# Fitting an antibody Fv to a bacterial ASCH domain

How can one binder satisfy oily side chains, exposed backbone and charges of both signs, all close together? That is the problem posed by this site on a bacterial ASCH domain-containing protein, which spans helix, strand and loop. Covering its nonpolar surface also risks stripping water from polar groups, which then need new partners.

Target sequence: MTEPKRIEAQIPDTATFFLAFPAPQKDLIDIAENPTEMVIVDGKNETKVIRGDFFRYPLGTMSNLICEITYGHDAAWTSRHLKQKYPYLEEDSMIAFFLFKKVKTTDNKD

Starting antibody Fv: VH: QVQLVQSGAEMKKPGASVKVSCKASGYTSTNYLAHWVRQAPGQGLEWMGWILMIPDYTNYAQKFQDWVTMTRDTSINTAYMELRLRSDDTAVYYCAREDLATIYFSFLDWGQGTLVTVSS VL: DIQMTQSPSFLSASVGDRVTITCRASQGIEDYLAWYQQKPGKAPKLLIYAANRLERGVPSRFGGSGSGTEFTLTISSLQPEDFATYYCQQDYSTKRTFGPGTKVEIK

Residues are numbered sequentially along each chain, not by an antibody numbering scheme. All structures and binding outcomes here come from computation, and none has been measured. Each mutant is made from the best design so far, the incumbent, and compared with it.

## Lysine in place of heavy-chain Tyr57

What does lysine do at this CDR-H2 position? The mutant is predicted to bind much more weakly and is set aside. The tyrosine lies against target Pro58, Thr61 and Asp92, whereas the mutant cannot be placed reliably on the target. The starting design may depend on the ring's broad packing surface, which a flexible lysine lacks.

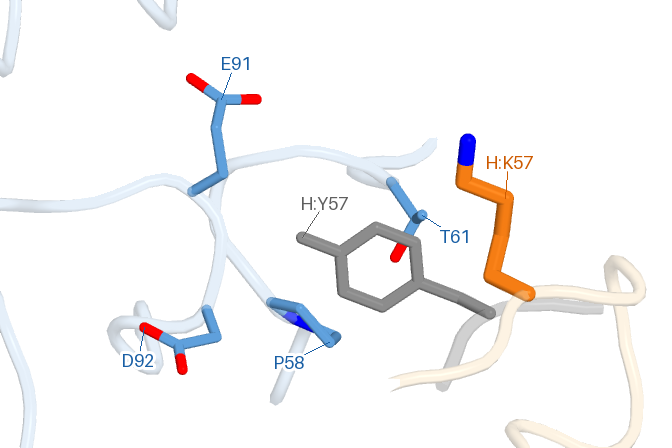
Lysine (orange, new) in place of heavy-chain Tyr57 (gray, old), with target Pro58, Thr61, Glu91 and Asp92 in blue. Throughout, dashed lines are the polar contacts of just the one model drawn; the discussion ignores those that don't recur across predictions.

## Arginine in place of heavy-chain Tyr57

How does arginine fare at the same position? Predicted affinity falls steeply, and tyrosine stays. Again no dependable bound structure emerges. Although target Asp92 is nearby, a positive charge apparently cannot make up for the ring in this setting.

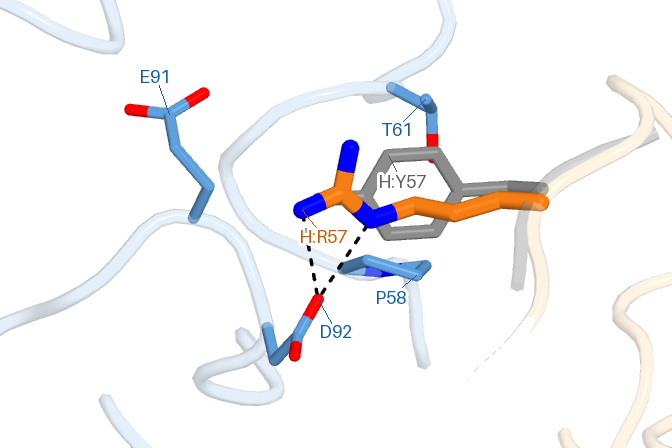
Arginine in place of heavy-chain Tyr57, with target Pro58, Thr61, Glu91 and Asp92.

## Aspartate in place of heavy-chain Leu100

What happens when this CDR-H3 side chain becomes acidic? Predicted binding is far weaker, so leucine remains. Leu100 forms a backbone-to-backbone hydrogen bond with target Arg56 and rests against both Arg56 and Met94. The mutant's placement is uncertain, but aspartate probably sacrifices that packing while being costly to remove from water.

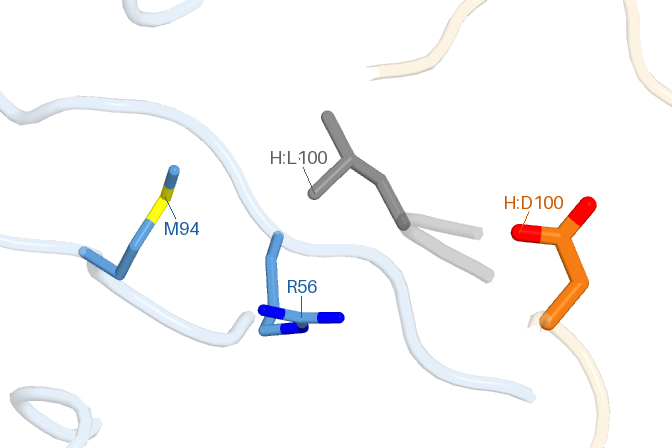
Aspartate in place of heavy-chain Leu100, overlaid on the incumbent's pose beside target Arg56 and Met94.

## Heavy-chain Ser102 with light-chain Tyr30 and Ser94

What comes of serine in place of heavy-chain Thr102, tyrosine in place of light-chain Glu30 and serine in place of light-chain Thr94? This mutant is predicted to bind more tightly and becomes the incumbent.

Ser102 preserves a backbone hydrogen bond to target Arg56. Tyr30 still leans on target Lys26 but gives up the glutamate's bond to its backbone. Ser94 leaves target Met94, settling against Asp92 and bonding to its backbone. Elsewhere, heavy-chain Trp50, Tyr57 and Tyr104 gain contacts with target Pro58, Glu91 and Ile29 respectively, while heavy-chain Leu100 loses its backbone bond. No single mutation can be credited from this comparison.

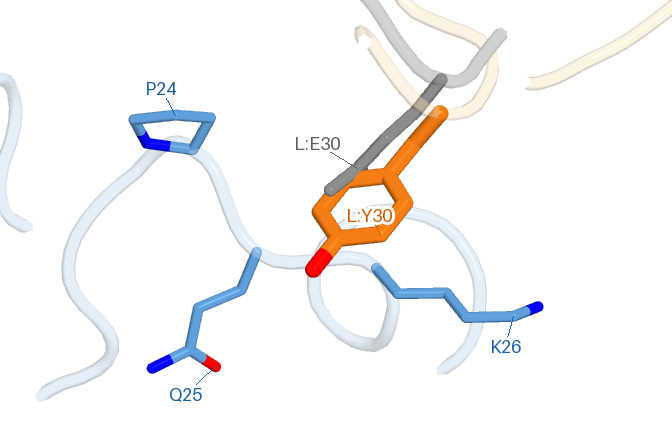
Tyrosine in place of light-chain Glu30, with target Pro24, Gln25 and Lys26.

## Heavy-chain Ile33 and Gln105 with light-chain Glu31

What about isoleucine in place of heavy-chain Leu33, glutamine in place of heavy-chain Phe105 and glutamate in place of light-chain Asp31? Predicted affinity is essentially unchanged, and the incumbent stays.

Ile33 only grazes target Met94, where leucine sits snugly. Gln105 trades packing against target Ala23 and Arg56 for a hydrogen bond to Arg56. Glu31 reaches target Ile29 but also nears the like charge of target Asp30. These gains and losses may cancel.

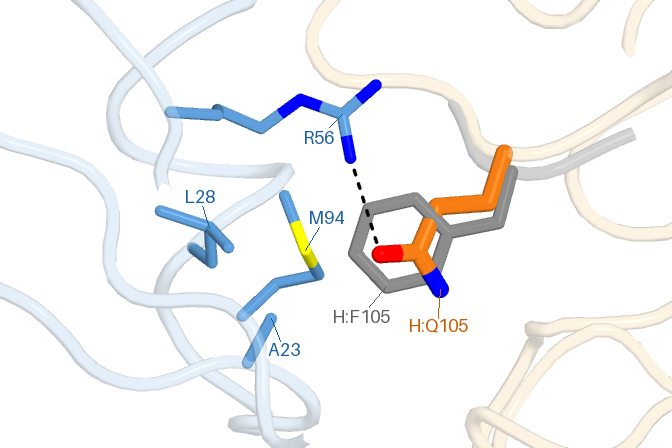
Glutamine in place of heavy-chain Phe105, with target Ala23, Leu28, Arg56 and Met94.

## Heavy-chain Thr102 and Tyr105 with light-chain Glu30

How do threonine in place of heavy-chain Ser102, tyrosine in place of heavy-chain Phe105 and glutamate in place of light-chain Tyr30 work together? Predicted affinity falls, and none is kept.

Thr102 lacks the serine's backbone bond to target Arg56, although heavy-chain Leu100 and Tyr104 gain such bonds. Tyr105 shifts from target Ala23 toward Gln25 and Leu28, and Glu30 scarcely reaches target Lys26. Heavy-chain contacts with target Pro58 and Glu91 also disappear, so the cost may be spread across the interface.

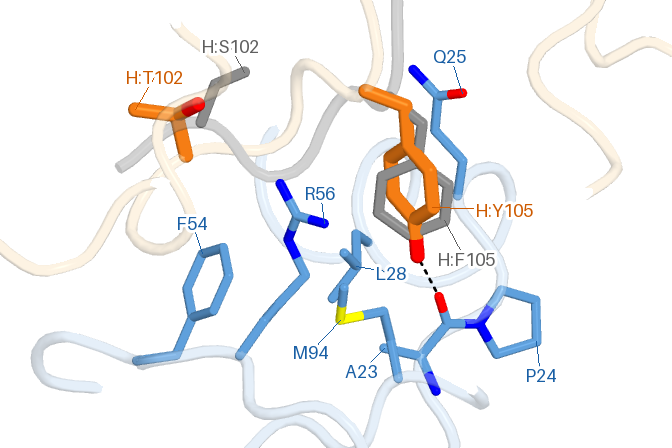
Tyrosine in place of heavy-chain Phe105 and threonine in place of heavy-chain Ser102, with target residues including Gln25, Leu28, Phe54 and Arg56.

## Aspartate in place of light-chain Tyr32

What does exchanging this CDR-L1 ring for a small acid do? Predicted affinity rises, and the mutation is carried forward. Tyrosine touches target Pro24 and Ile29 and bonds to the Gln25 backbone. Aspartate lets go of Ile29 but keeps the rest, adding packing against Gln25 and a hydrogen bond to its side chain.

Heavy-chain Phe105 also engages target Gln25 and Leu28, while light-chain Tyr30 leaves target Lys26. Better pairing around the glutamine, whose amide can donate to a carboxylate, plausibly explains the gain.

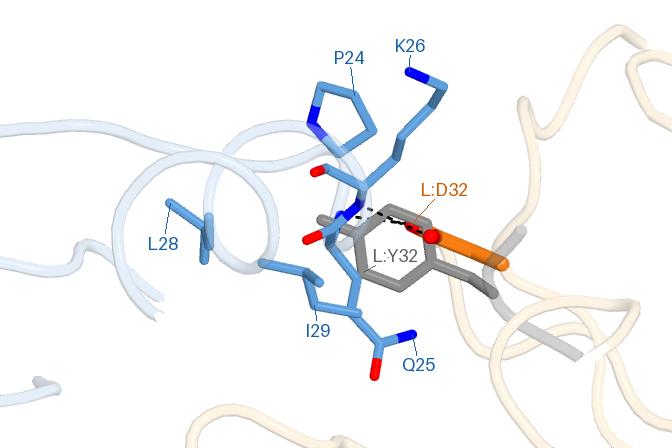
Aspartate in place of light-chain Tyr32, with target Pro24, Gln25, Lys26, Leu28 and Ile29.

## Valine in place of heavy-chain Asp99

How does CDR-H3 respond to valine here? The mutant is predicted to bind far more weakly and is dropped. Asp99 bonds to target Arg56 through its backbone, which valine could also do, yet no reliable complex emerges. The contacts do not explain this, though aspartate may help shape the loop.

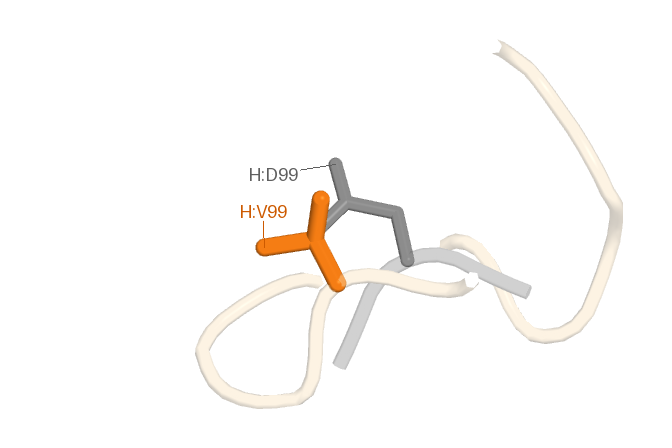
Valine in place of heavy-chain Asp99, with no target residue near enough to draw.

## Proline in place of heavy-chain Ile103

What follows from putting proline in the middle of CDR-H3? Tighter binding is predicted, making this mutant the incumbent. Like isoleucine, proline nestles against target Leu28, Ile29, Ala32 and Phe54, though it does not reach target Phe98.

Heavy-chain Leu33 and Trp50 gain packing against target Met94, and heavy-chain Leu52 against target Thr61, while heavy-chain Tyr57 loses its hold on target Glu91 and Asp92. Proline restricts the backbone, so it may steady a suitable loop shape while still covering the nonpolar patch.

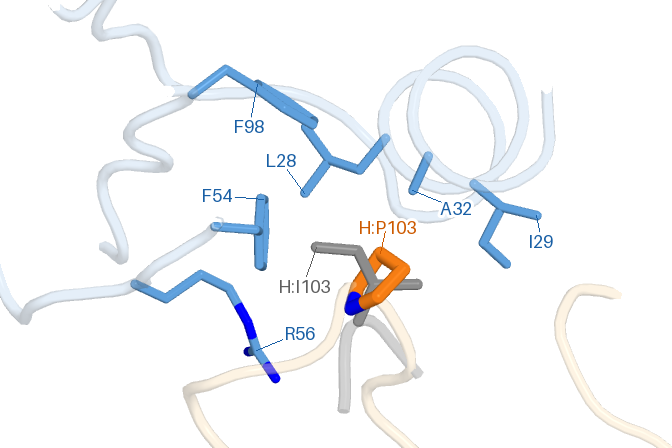
Proline in place of heavy-chain Ile103, with target residues including Leu28, Ile29, Ala32, Phe54 and Phe98.

## Proline in place of heavy-chain Ser106

What does proline do farther along the loop? Predicted affinity drops sharply, so serine is retained. Either residue merely brushes target Gln25. However, the newly gained heavy-chain packing against target Met94 and Thr61 is lost, even as light-chain Lys95 gains a salt bridge to target Asp92. The effect looks indirect, perhaps a distortion of the loop.

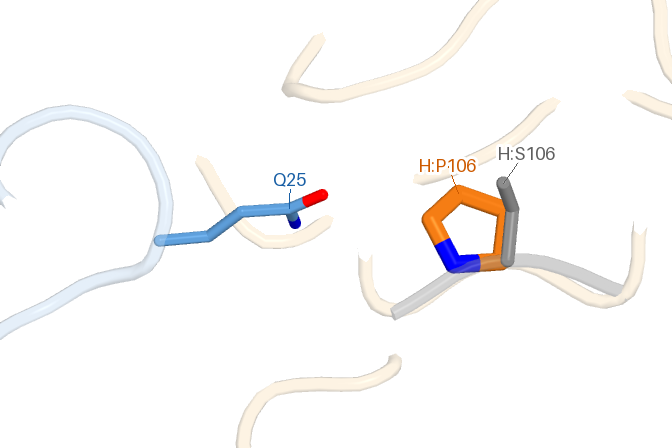
Proline in place of heavy-chain Ser106, beside target Gln25.

## Light-chain Ser32, His50 and Thr94

How does the light chain accommodate serine in place of Asp32, histidine in place of Ala50 and threonine in place of Ser94? Much weaker binding is predicted, and the incumbent stands.

Ser32 loses the aspartate's hydrogen bonds to target Gln25. His50 lies against target Lys26 and Ile29, whereas alanine meets Gln25. Thr94 picks up target Met94 but loses the bond to the Asp92 backbone. Withdrawal from Gln25 probably contributes, although this mutant cannot isolate it.

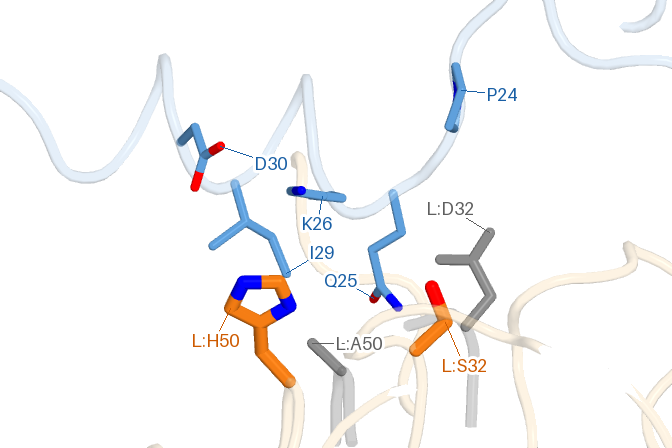
Serine in place of light-chain Asp32 and histidine in place of light-chain Ala50, with target Pro24, Gln25, Lys26, Ile29 and Asp30.

## Heavy-chain Pro31 and Lys57 with light-chain Glu30

What results from proline in place of heavy-chain Asn31, lysine in place of heavy-chain Tyr57 and glutamate in place of light-chain Tyr30? The mutant is predicted to bind more weakly and is not adopted.

Pro31 gains packing against target Phe55, and Lys57 maintains the tyrosine's contact with target Thr61. Glu30 loses touch with target Pro24, and heavy-chain Leu33 and Trp50 leave target Met94. Lysine can therefore fit at position 57 in this setting, suggesting that its cost depends on the surrounding sequence.

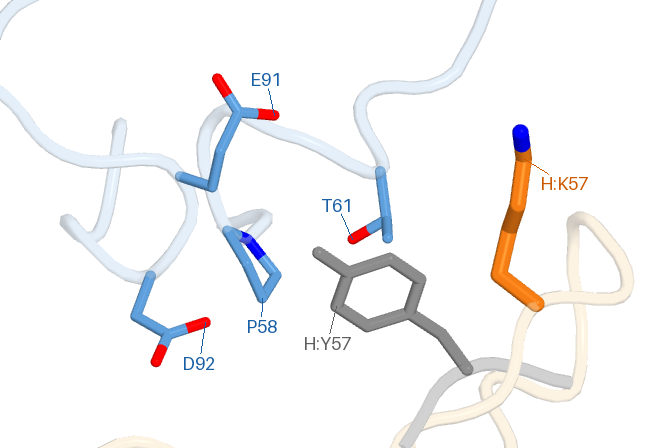
Lysine in place of heavy-chain Tyr57, with target Pro58, Thr61, Glu91 and Asp92.

## Threonine in place of light-chain Ser94

What difference does one added methyl group make? Predicted affinity falls, and serine stays. Serine hydrogen-bonds to both the backbone and side chain of target Asp92. Threonine keeps only the side-chain bond and touches target Met94, while heavy-chain Trp50 loses contact with target Met94 and Pro58. The methyl may disturb both the hydroxyl's position and the neighboring packing.

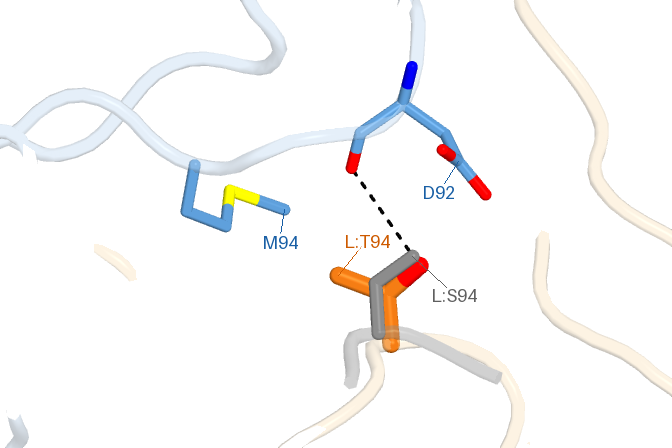
Threonine in place of light-chain Ser94, with target Asp92 and Met94.

## Heavy-chain Tyr100 with light-chain Asn49 and Tyr94

What is the effect of tyrosine in place of heavy-chain Leu100, asparagine in place of light-chain Tyr49 and tyrosine in place of light-chain Ser94? Predicted affinity falls a long way, and all three are discarded.

Tyr100 lies against target Arg56 and the target's own Tyr57, forfeiting the leucine's backbone bond and Met94 contact. Asn49 no longer reaches target Ile29. Tyr94 touches target Asp92 without hydrogen-bonding to it. The new rings may be too bulky, but their effects cannot be separated from that of Asn49.

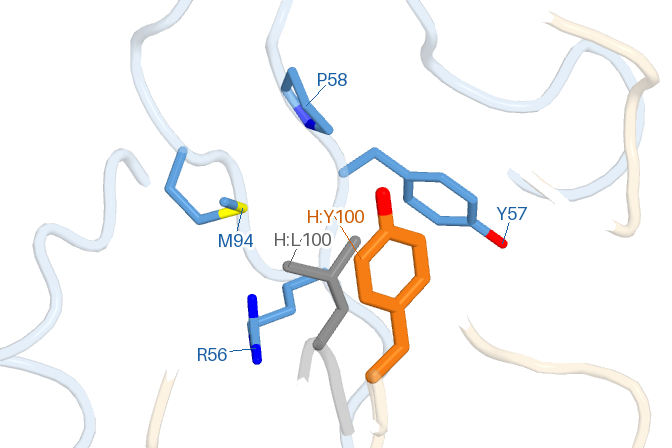
Tyrosine in place of heavy-chain Leu100, with target Arg56, Tyr57, Pro58 and Met94.

## Aspartate in place of heavy-chain Leu100, in the current incumbent

How does this mutation behave now that its surroundings have changed? It is again predicted to weaken binding greatly, and leucine is kept. Leu100 holds target Arg56 and Met94, while the mutant has no trustworthy placement. The same result in two backgrounds suggests that nonpolar packing matters more here than an extra acid near the arginine.

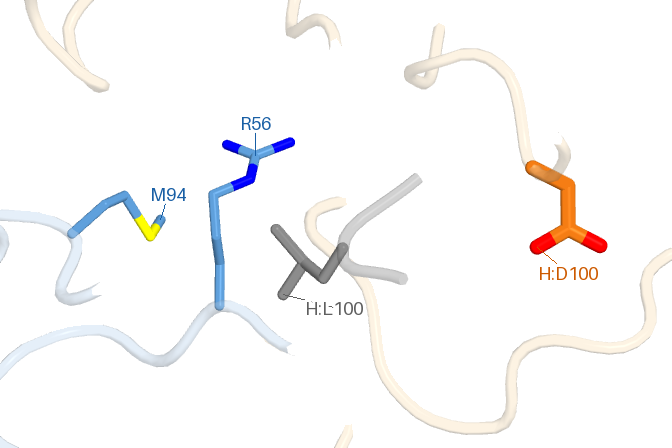
Aspartate in place of heavy-chain Leu100, superimposed on the incumbent's pose with target Arg56 and Met94.

## Leucine in place of heavy-chain Glu98

What happens when this CDR-H3 acid becomes nonpolar? Far weaker binding is predicted, so glutamate remains. Glu98 forms a salt bridge with target Arg56, and the mutant yields no convincing complex. Leucine presumably leaves the enclosed arginine without its countercharge.

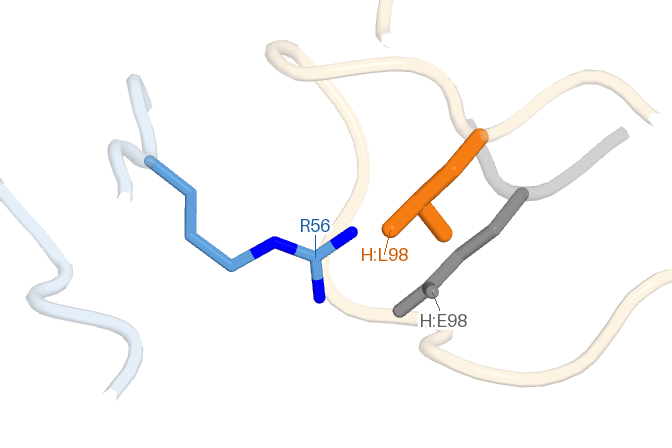
Leucine in place of heavy-chain Glu98, beside target Arg56.

## Tryptophan in place of heavy-chain Pro103

How does a large aromatic side chain fare here? Predicted affinity falls heavily, and the incumbent is unchanged. Proline fits against target Leu28, Ile29, Ala32 and Phe54, but the mutant's bound position is unresolved. Since isoleucine also fits, excess bulk seems a likelier cause than lost rigidity alone.

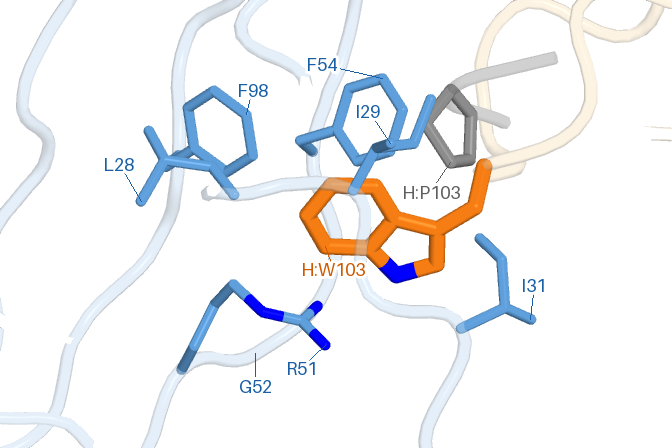
Tryptophan in place of heavy-chain Pro103, with target residues including Leu28, Ile29, Phe54 and Phe98.

## The resulting design and what the predictions favor

The best design carries heavy-chain Ser102 and Pro103 with light-chain Tyr30, Asp32 and Ser94. It is predicted to bind much more tightly than the starting Fv, and its interface is modelled with confidence.

Final sequence: VH: QVQLVQSGAEMKKPGASVKVSCKASGYTSTNYLAHWVRQAPGQGLEWMGWILMIPDYTNYAQKFQDWVTMTRDTSINTAYMELRLRSDDTAVYYCAREDLASPYFSFLDWGQGTLVTVSS VL: DIQMTQSPSFLSASVGDRVTITCRASQGIYDDLAWYQQKPGKAPKLLIYAANRLERGVPSRFGGSGSGTEFTLTISSLQPEDFATYYCQQDYSSKRTFGPGTKVEIK

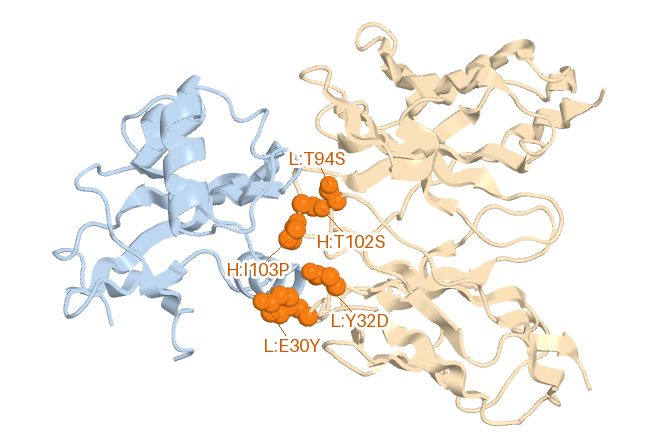
The whole final complex, with the target pale blue, the binder pale orange and side chains that differ from the start as orange spheres.

The predictions favor a heavy-chain loop built around target Arg56, with an acid at position 98, leucine at 100 and backbone groups available for hydrogen bonding. At heavy-chain 103, they favor a compact nonpolar residue against target Leu28, Ile29, Ala32 and Phe54, with proline the best of those tried.

On the light chain, small polar residues are preferred at two positions: aspartate at 32 for target Gln25 and serine at 94 for target Asp92. Heavy-chain Tyr57 and Phe105 supply aromatic packing, and light-chain Asp31 and Arg53 pair with target Lys26 and Glu33. Heavy-chain Ser102 and light-chain Tyr30 are never tested alone, so their value remains uncertain.

In the heavy chain, the predictions argue against a positive charge at 57, removing the acid at 98, aspartate at 100 and a bulky ring at 103. They also warn against valine at 99 and proline at 106, where side chains that hardly meet the target may still set the shape of the loop.